Q: The target is a stress-response A/B barrel domain-containing protein from Chara braunii: MLRHVALLEMKDGTPDSAVAGILTELESLKRTLPAEVKLVNYTFGQDAGLVPSGNAHVAVVADFEDEDGYRAYQSNAEHQAIIKNFIIPHLRKLTTSQFIIKA

The starting binder is an antibody Fv, numbered sequentially along each chain: VH: QVQLVESGPGLVQPSQSLSITCTVSGFSLNDGGIHWVRQSPGKGLEWLGVIEFDIFKEYNAAFISRLSITKDNSKSQVFFKMNSLQPNDTAVYYCDRVDVELDAMQYWGQGTLVTVSA VL: DVLMTQSPLSLPVSLGDQASISCRSSQTIVERGGYRFLEWYLQKPGQSPKLLIYKVSNRAYGVPDRFSGSGSGTDFTLKISRVEAEDLGVYYCFQSNHTPATFGGGTKLEIK

How does it sit?

A: The structures and binding effects here are all computed, not measured. Heavy-chain CDR-H2 lies against the target's helical Q80, I83, K84 and I88, reaching strand residue L94. CDR-H3 meets target K11 and R92, while light-chain CDR-L1 contacts target K84, N85, P89 and H90.

Q: Heavy-chain F53 packs against target L91 and L94. Does F53E sacrifice predicted binding strength?

A: Yes, severely. The mutant has no reliable pose, probably because a charged carboxylate suits the two leucines poorly.

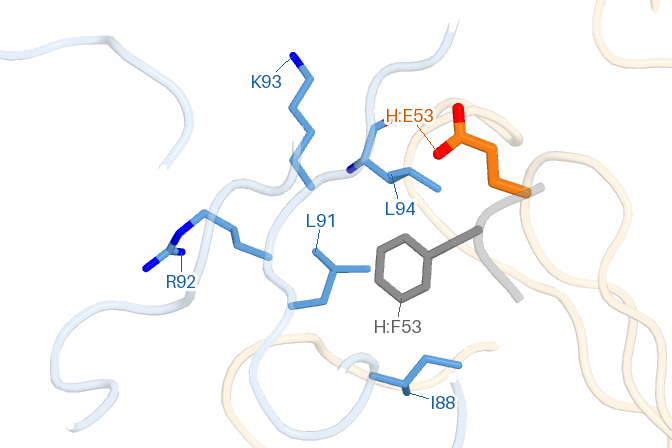
Heavy-chain F53E overlaid on the earlier pose near target L91 and L94, with the old side chain gray, the new one orange and target residues blue. Throughout, dashed lines are the polar contacts of just the one model drawn; a bond that most other predictions lack is treated as absent in the text.

Q: Heavy-chain I55 contacts target Q80, I83 and L94. Light-chain R32 holds target K84 and N85, and light-chain G33 hydrogen-bonds through its backbone to target N85 and H90. Is predicted binding diminished with I55W, R32E and G33Y together?

A: Yes, greatly. W55 and E32 find no stable contact, though Y33 reaches target N85 and P89. Disturbing two loops at once may explain the loss.

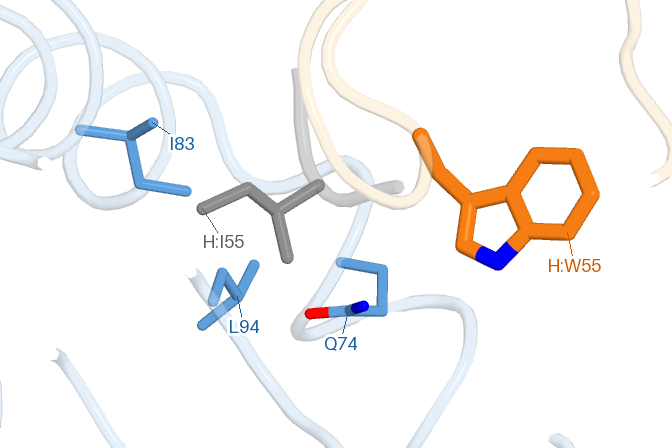
Heavy-chain I55W with target Q74, I83 and L94.

Q: Heavy-chain F56 packs against target Q80, I83, K84 and I88, heavy-chain E101 salt-bridges target R92, and light-chain N97 grazes target K84. Determine whether predicted binding rises after F56M, E101D and N97L.

A: No, it falls sharply. D101 keeps the bridge, but M56 touches only target K84, L97 has no lasting contact, and light-chain R32 lets go. Reduced coverage of the helix is a plausible cause.

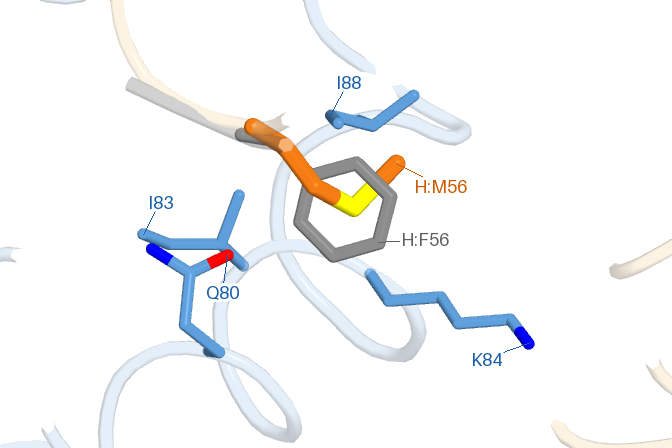
Heavy-chain F56M with target Q80, I83, K84 and I88.

Q: True or false: relative to the running best, heavy-chain F56Y alone, at that same helix contact, would favor predicted binding.

A: False; predicted binding is about the same. Tyrosine keeps the ring's contacts, although heavy-chain E58 stops packing against target K84. The hydroxyl seems to add little, and the starting design stays.

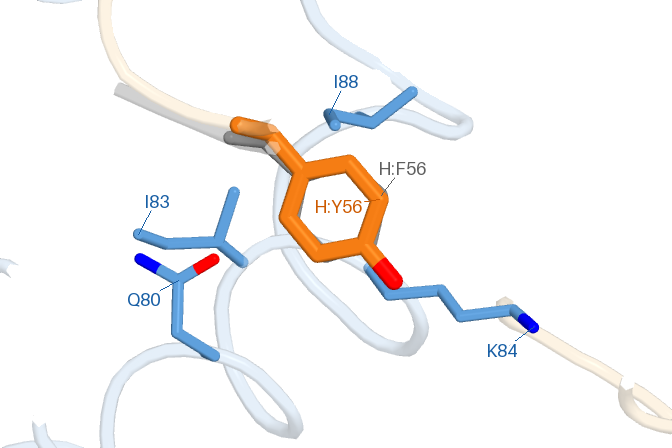
Heavy-chain F56Y with target Q80, I83, K84 and I88.

Q: If heavy-chain F56L on the helix were paired with light-chain N97G at the edge of target K84, would you expect a stronger or weaker binder?

A: Stronger, by prediction, and this becomes the running best. L56 keeps target Q80, K84 and I88 but loses I83, while G97 still only brushes K84. The contacts do not explain the gain, and neither substitution can claim it alone.

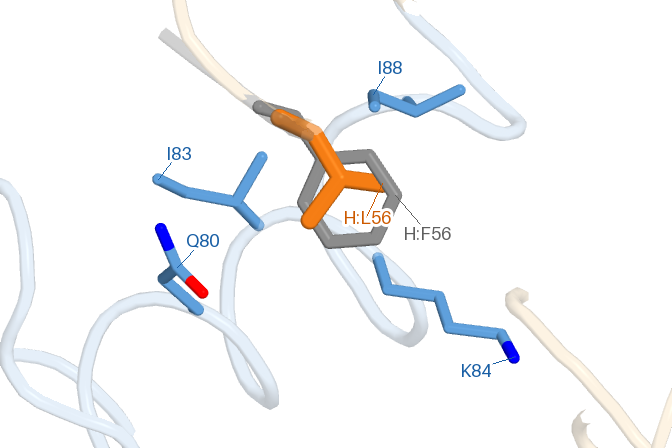
Heavy-chain F56L with target Q80, I83, K84 and I88.

Q: Heavy-chain D31 grazes target K93, heavy-chain L56 lies on the helix, and light-chain R36 has no stable contact. Are D31N, L56F and R36A tolerated without loss of predicted affinity?

A: Yes, and predicted affinity even improves, so all are carried forward. F56 regains target I83, N31 skims target R92, K93 and L94, and A36 makes no stable contact. Heavy-chain K57 gains a backbone hydrogen bond to target Q80, while heavy-chain F53 loses packing against target R92. Fuller helix coverage may help, but no substitution is isolated.

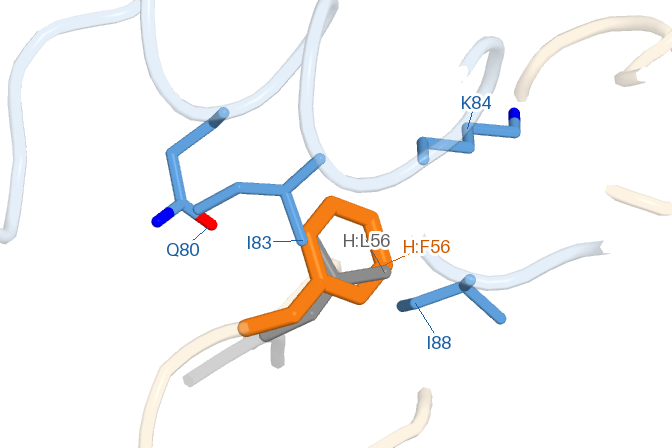
Heavy-chain L56F with target Q80, I83, K84 and I88.

Q: Heavy-chain F53 now packs against target I88, L91 and L94, and light-chain S96 and G97 brush target K84. Do F53L, S96G and G97R sacrifice predicted strength?

A: Yes, heavily, and no dependable pose emerges. Leucine may underfill the hydrophobic patch, or arginine may repel target K84.

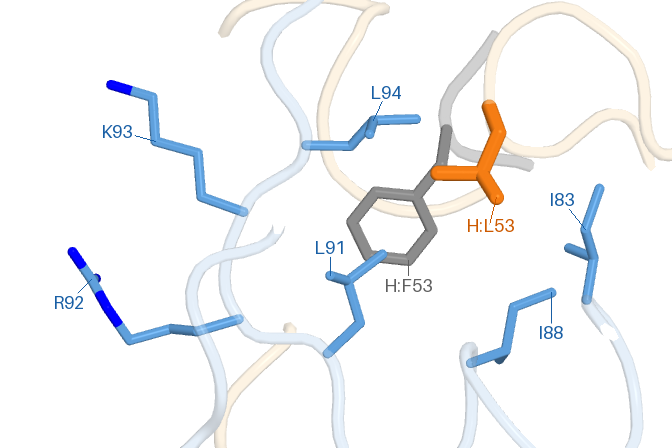
Heavy-chain F53L with target I88, L91 and L94.

Q: Heavy-chain F56 covers the helix, and light-chain G33's backbone bonds to target N85 and H90. Is predicted binding diminished in the F56Y, G33S mutant?

A: Yes, greatly. S33 bonds to target H90 but loses N85, Y56 loses target Q80, and packing around target K84 thins. Since F56Y was neutral in an earlier background, suspicion falls on G33S; the loop may need glycine's backbone freedom.

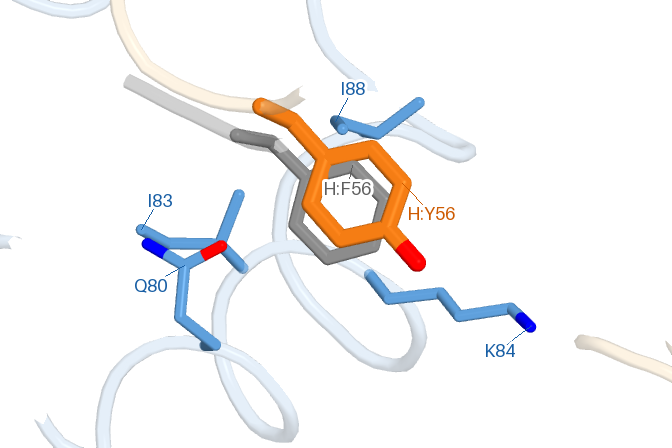
Heavy-chain F56Y with target Q80, I83, K84 and I88.

Q: Heavy-chain D103 forms a salt bridge with target K11. Determine whether predicted binding rises after D103W.

A: No, it falls steeply. W103 packs against target I88, but the link to K11 disappears and light-chain F37 loses target P89. The bulky ring probably crowds a site suited to a small polar group.

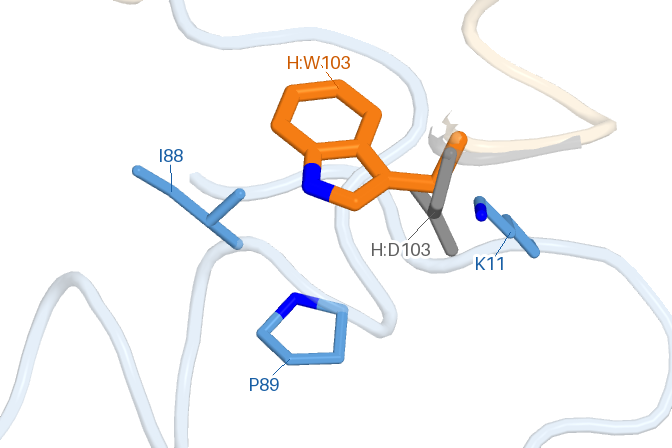
Heavy-chain D103W with target K11, I88 and P89.

Q: Heavy-chain F56 sits on the helix, heavy-chain E101 pairs with target R92, and light-chain G97 skirts target K84. True or false: F56R, E101R and G97T would favor predicted binding over the running best.

A: False; they are predicted to disfavor it strongly, leaving the pose uncertain. Charge repulsion is a likely reason, since the new arginines would face target K84 and R92.

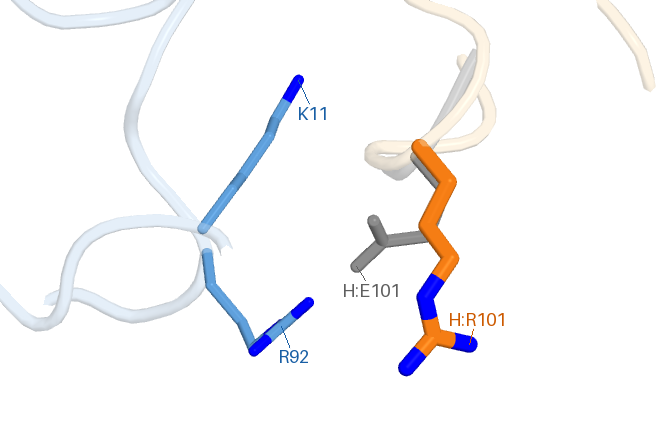
Heavy-chain E101R overlaid on the earlier pose near target K11 and R92.

Q: Heavy-chain E52 and F56 both pack against target I88, with F56 also covering the neighboring helix. Would E52W with F56Q make a stronger or weaker predicted binder?

A: Much weaker, with no trustworthy pose. Tryptophan may be too large here, and glutamine gives up a broad nonpolar face.

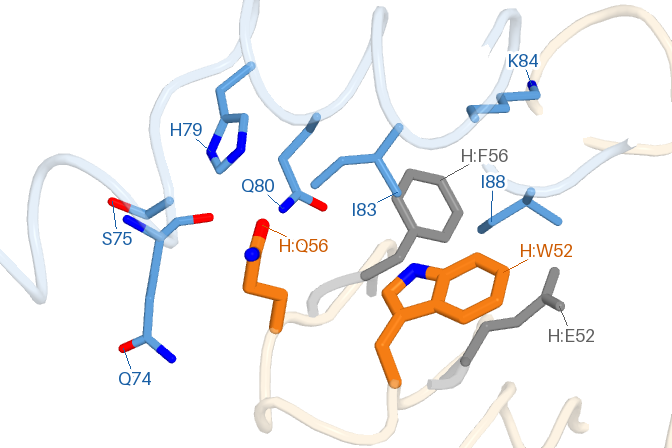
Heavy-chain E52W and F56Q overlaid on the earlier pose near target Q80, I83, K84 and I88.

Q: Heavy-chain E101 bridges to target R92, while light-chain R32 and G33 hold target K84, N85 and H90. Are E101D, R32N and G33N tolerated without loss of predicted affinity?

A: No, much of it is lost. D101 retains the bridge, but N32 and N33 merely graze target P89 and H90. Heavy-chain hydrogen bonds to target Q80 and K11 also disappear. Losing the CDR-L1 hydrogen bonds may unsettle the wider interface.

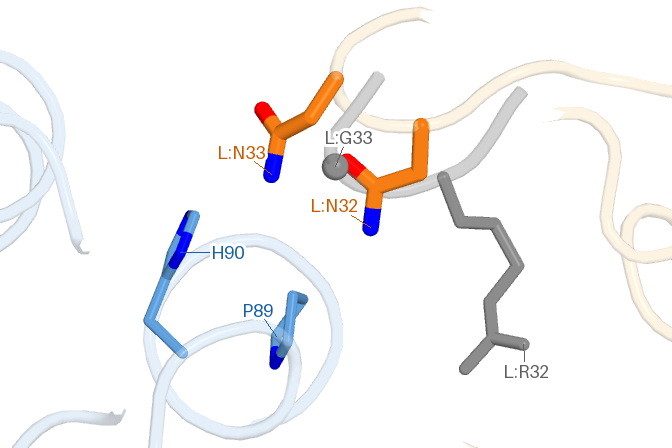
Light-chain R32N and G33N near target P89 and H90, with the old binder overlaid on the new pose.

Q: Heavy-chain V100 bonds through its backbone to target K11 and packs against target R92, while light-chain R32 holds target K84 and N85. Do V100L and R32G sacrifice predicted strength?

A: Yes, a great deal. L100 keeps the bond but loses the packing. G32 makes no stable contact, and light-chain G33 loses its hydrogen bonds, suggesting that the arginine helps position its neighbor.

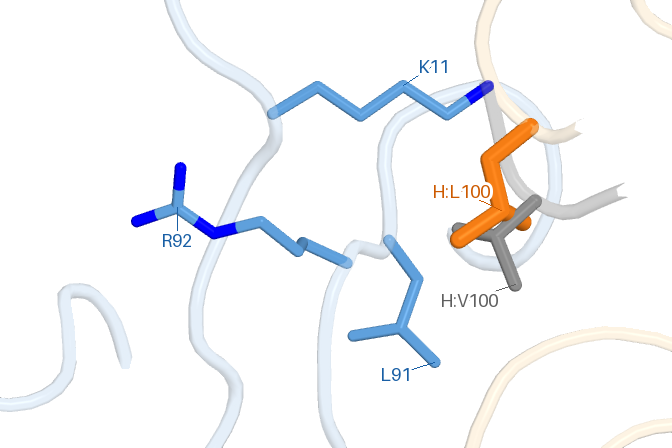
Heavy-chain V100L with target K11, L91 and R92.

Q: Take heavy-chain F56 on the helix and heavy-chain V100 beside target K11 and R92. Is predicted binding diminished in the F56L, V100P mutant?

A: Yes, diminished. P100 keeps the K11 bond but not the R92 packing, L56 loses target I83, and heavy-chain K57 releases target Q80. Leucine at 56 appeared in an earlier improvement, so proline may be the liability, though the backgrounds differ.

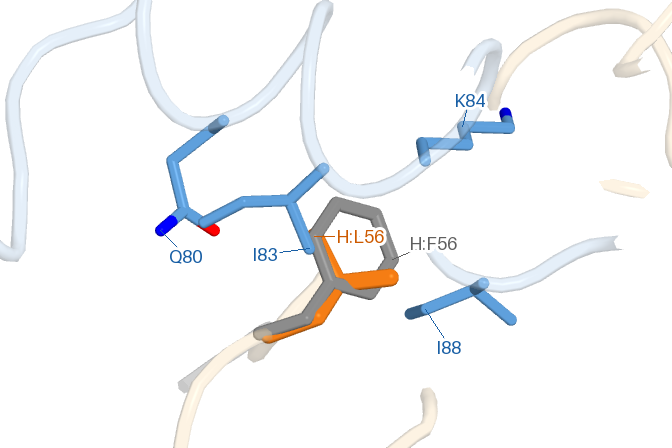
Heavy-chain F56L with target Q80, I83, K84 and I88.

Q: Heavy-chain N31 lightly touches target R92, K93 and L94. Determine whether predicted binding rises after N31R.

A: No, it falls. R31 packs against target K93 but brings positive charge close to target R92, and repulsion probably outweighs the added contact.

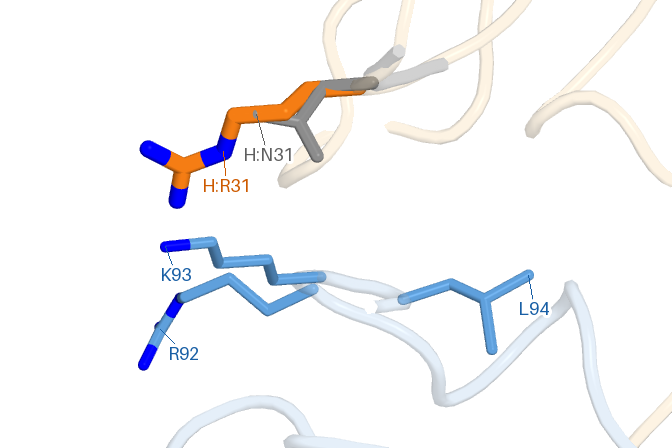
Heavy-chain N31R with target R92, K93 and L94.

Q: Heavy-chain D103 still salt-bridges target K11. True or false: relative to the running best, D103N would favor predicted binding.

A: True, and it becomes the running best. N103 hydrogen-bonds to target K11 and the backbone of target I88, and packs against target P89. Heavy-chain E101 gains a backbone bond to target K11, and heavy-chain F53 regains target R92. Unlike aspartate, asparagine can donate a hydrogen bond as well as accept one, which likely more than repays the lost salt bridge.

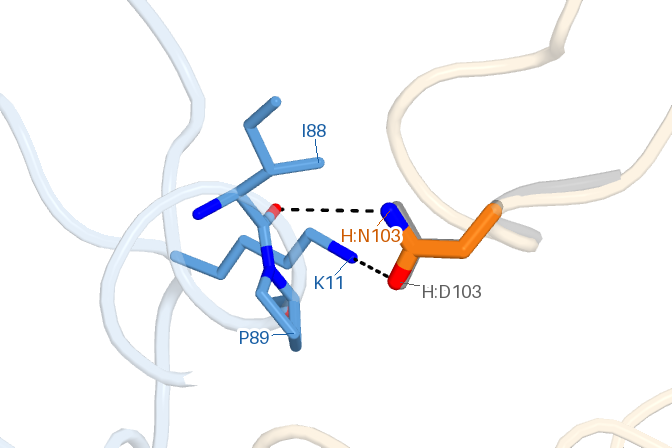
Heavy-chain D103N with target K11, I88 and P89.

Q: Which design is best overall?

A: That last mutant, which has a confident modelled interface and is predicted to bind far better than the start. It carries heavy-chain D31N and D103N with light-chain R36A and N97G: VH: QVQLVESGPGLVQPSQSLSITCTVSGFSLNNGGIHWVRQSPGKGLEWLGVIEFDIFKEYNAAFISRLSITKDNSKSQVFFKMNSLQPNDTAVYYCDRVDVELNAMQYWGQGTLVTVSA VL: DVLMTQSPLSLPVSLGDQASISCRSSQTIVERGGYAFLEWYLQKPGQSPKLLIYKVSNRAYGVPDRFSGSGSGTDFTLKISRVEAEDLGVYYCFQSGHTPATFGGGTKLEIK

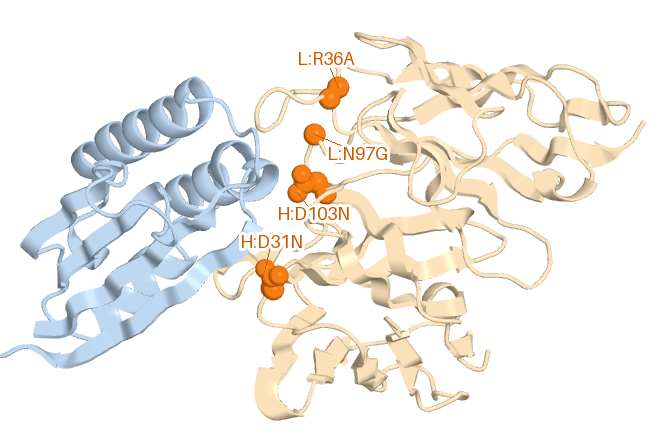
The final complex, with the target pale blue, the binder pale orange and side chains that differ from the start as orange spheres.

Q: What does this target want from a binder?

A: The predictions favor nonpolar cover for target I83, I88, L91 and L94, supplied by heavy-chain F53, I55 and F56; position 56 also accepts tyrosine or leucine in some backgrounds. They favor keeping acidic heavy-chain E58 and E101 opposite target K84 and R92, compact V100 beside target R92, and a small neutral amide at heavy-chain 103 linking target K11 and I88. Light-chain R32 and G33 appear to anchor target K84, N85 and H90, although the evidence comes from combined substitutions.

The predictions disfavor an acid at heavy-chain 53, a bulky ring at heavy-chain 103, added positive charge near target R92, and changes that break the CDR-L1 hydrogen bonds.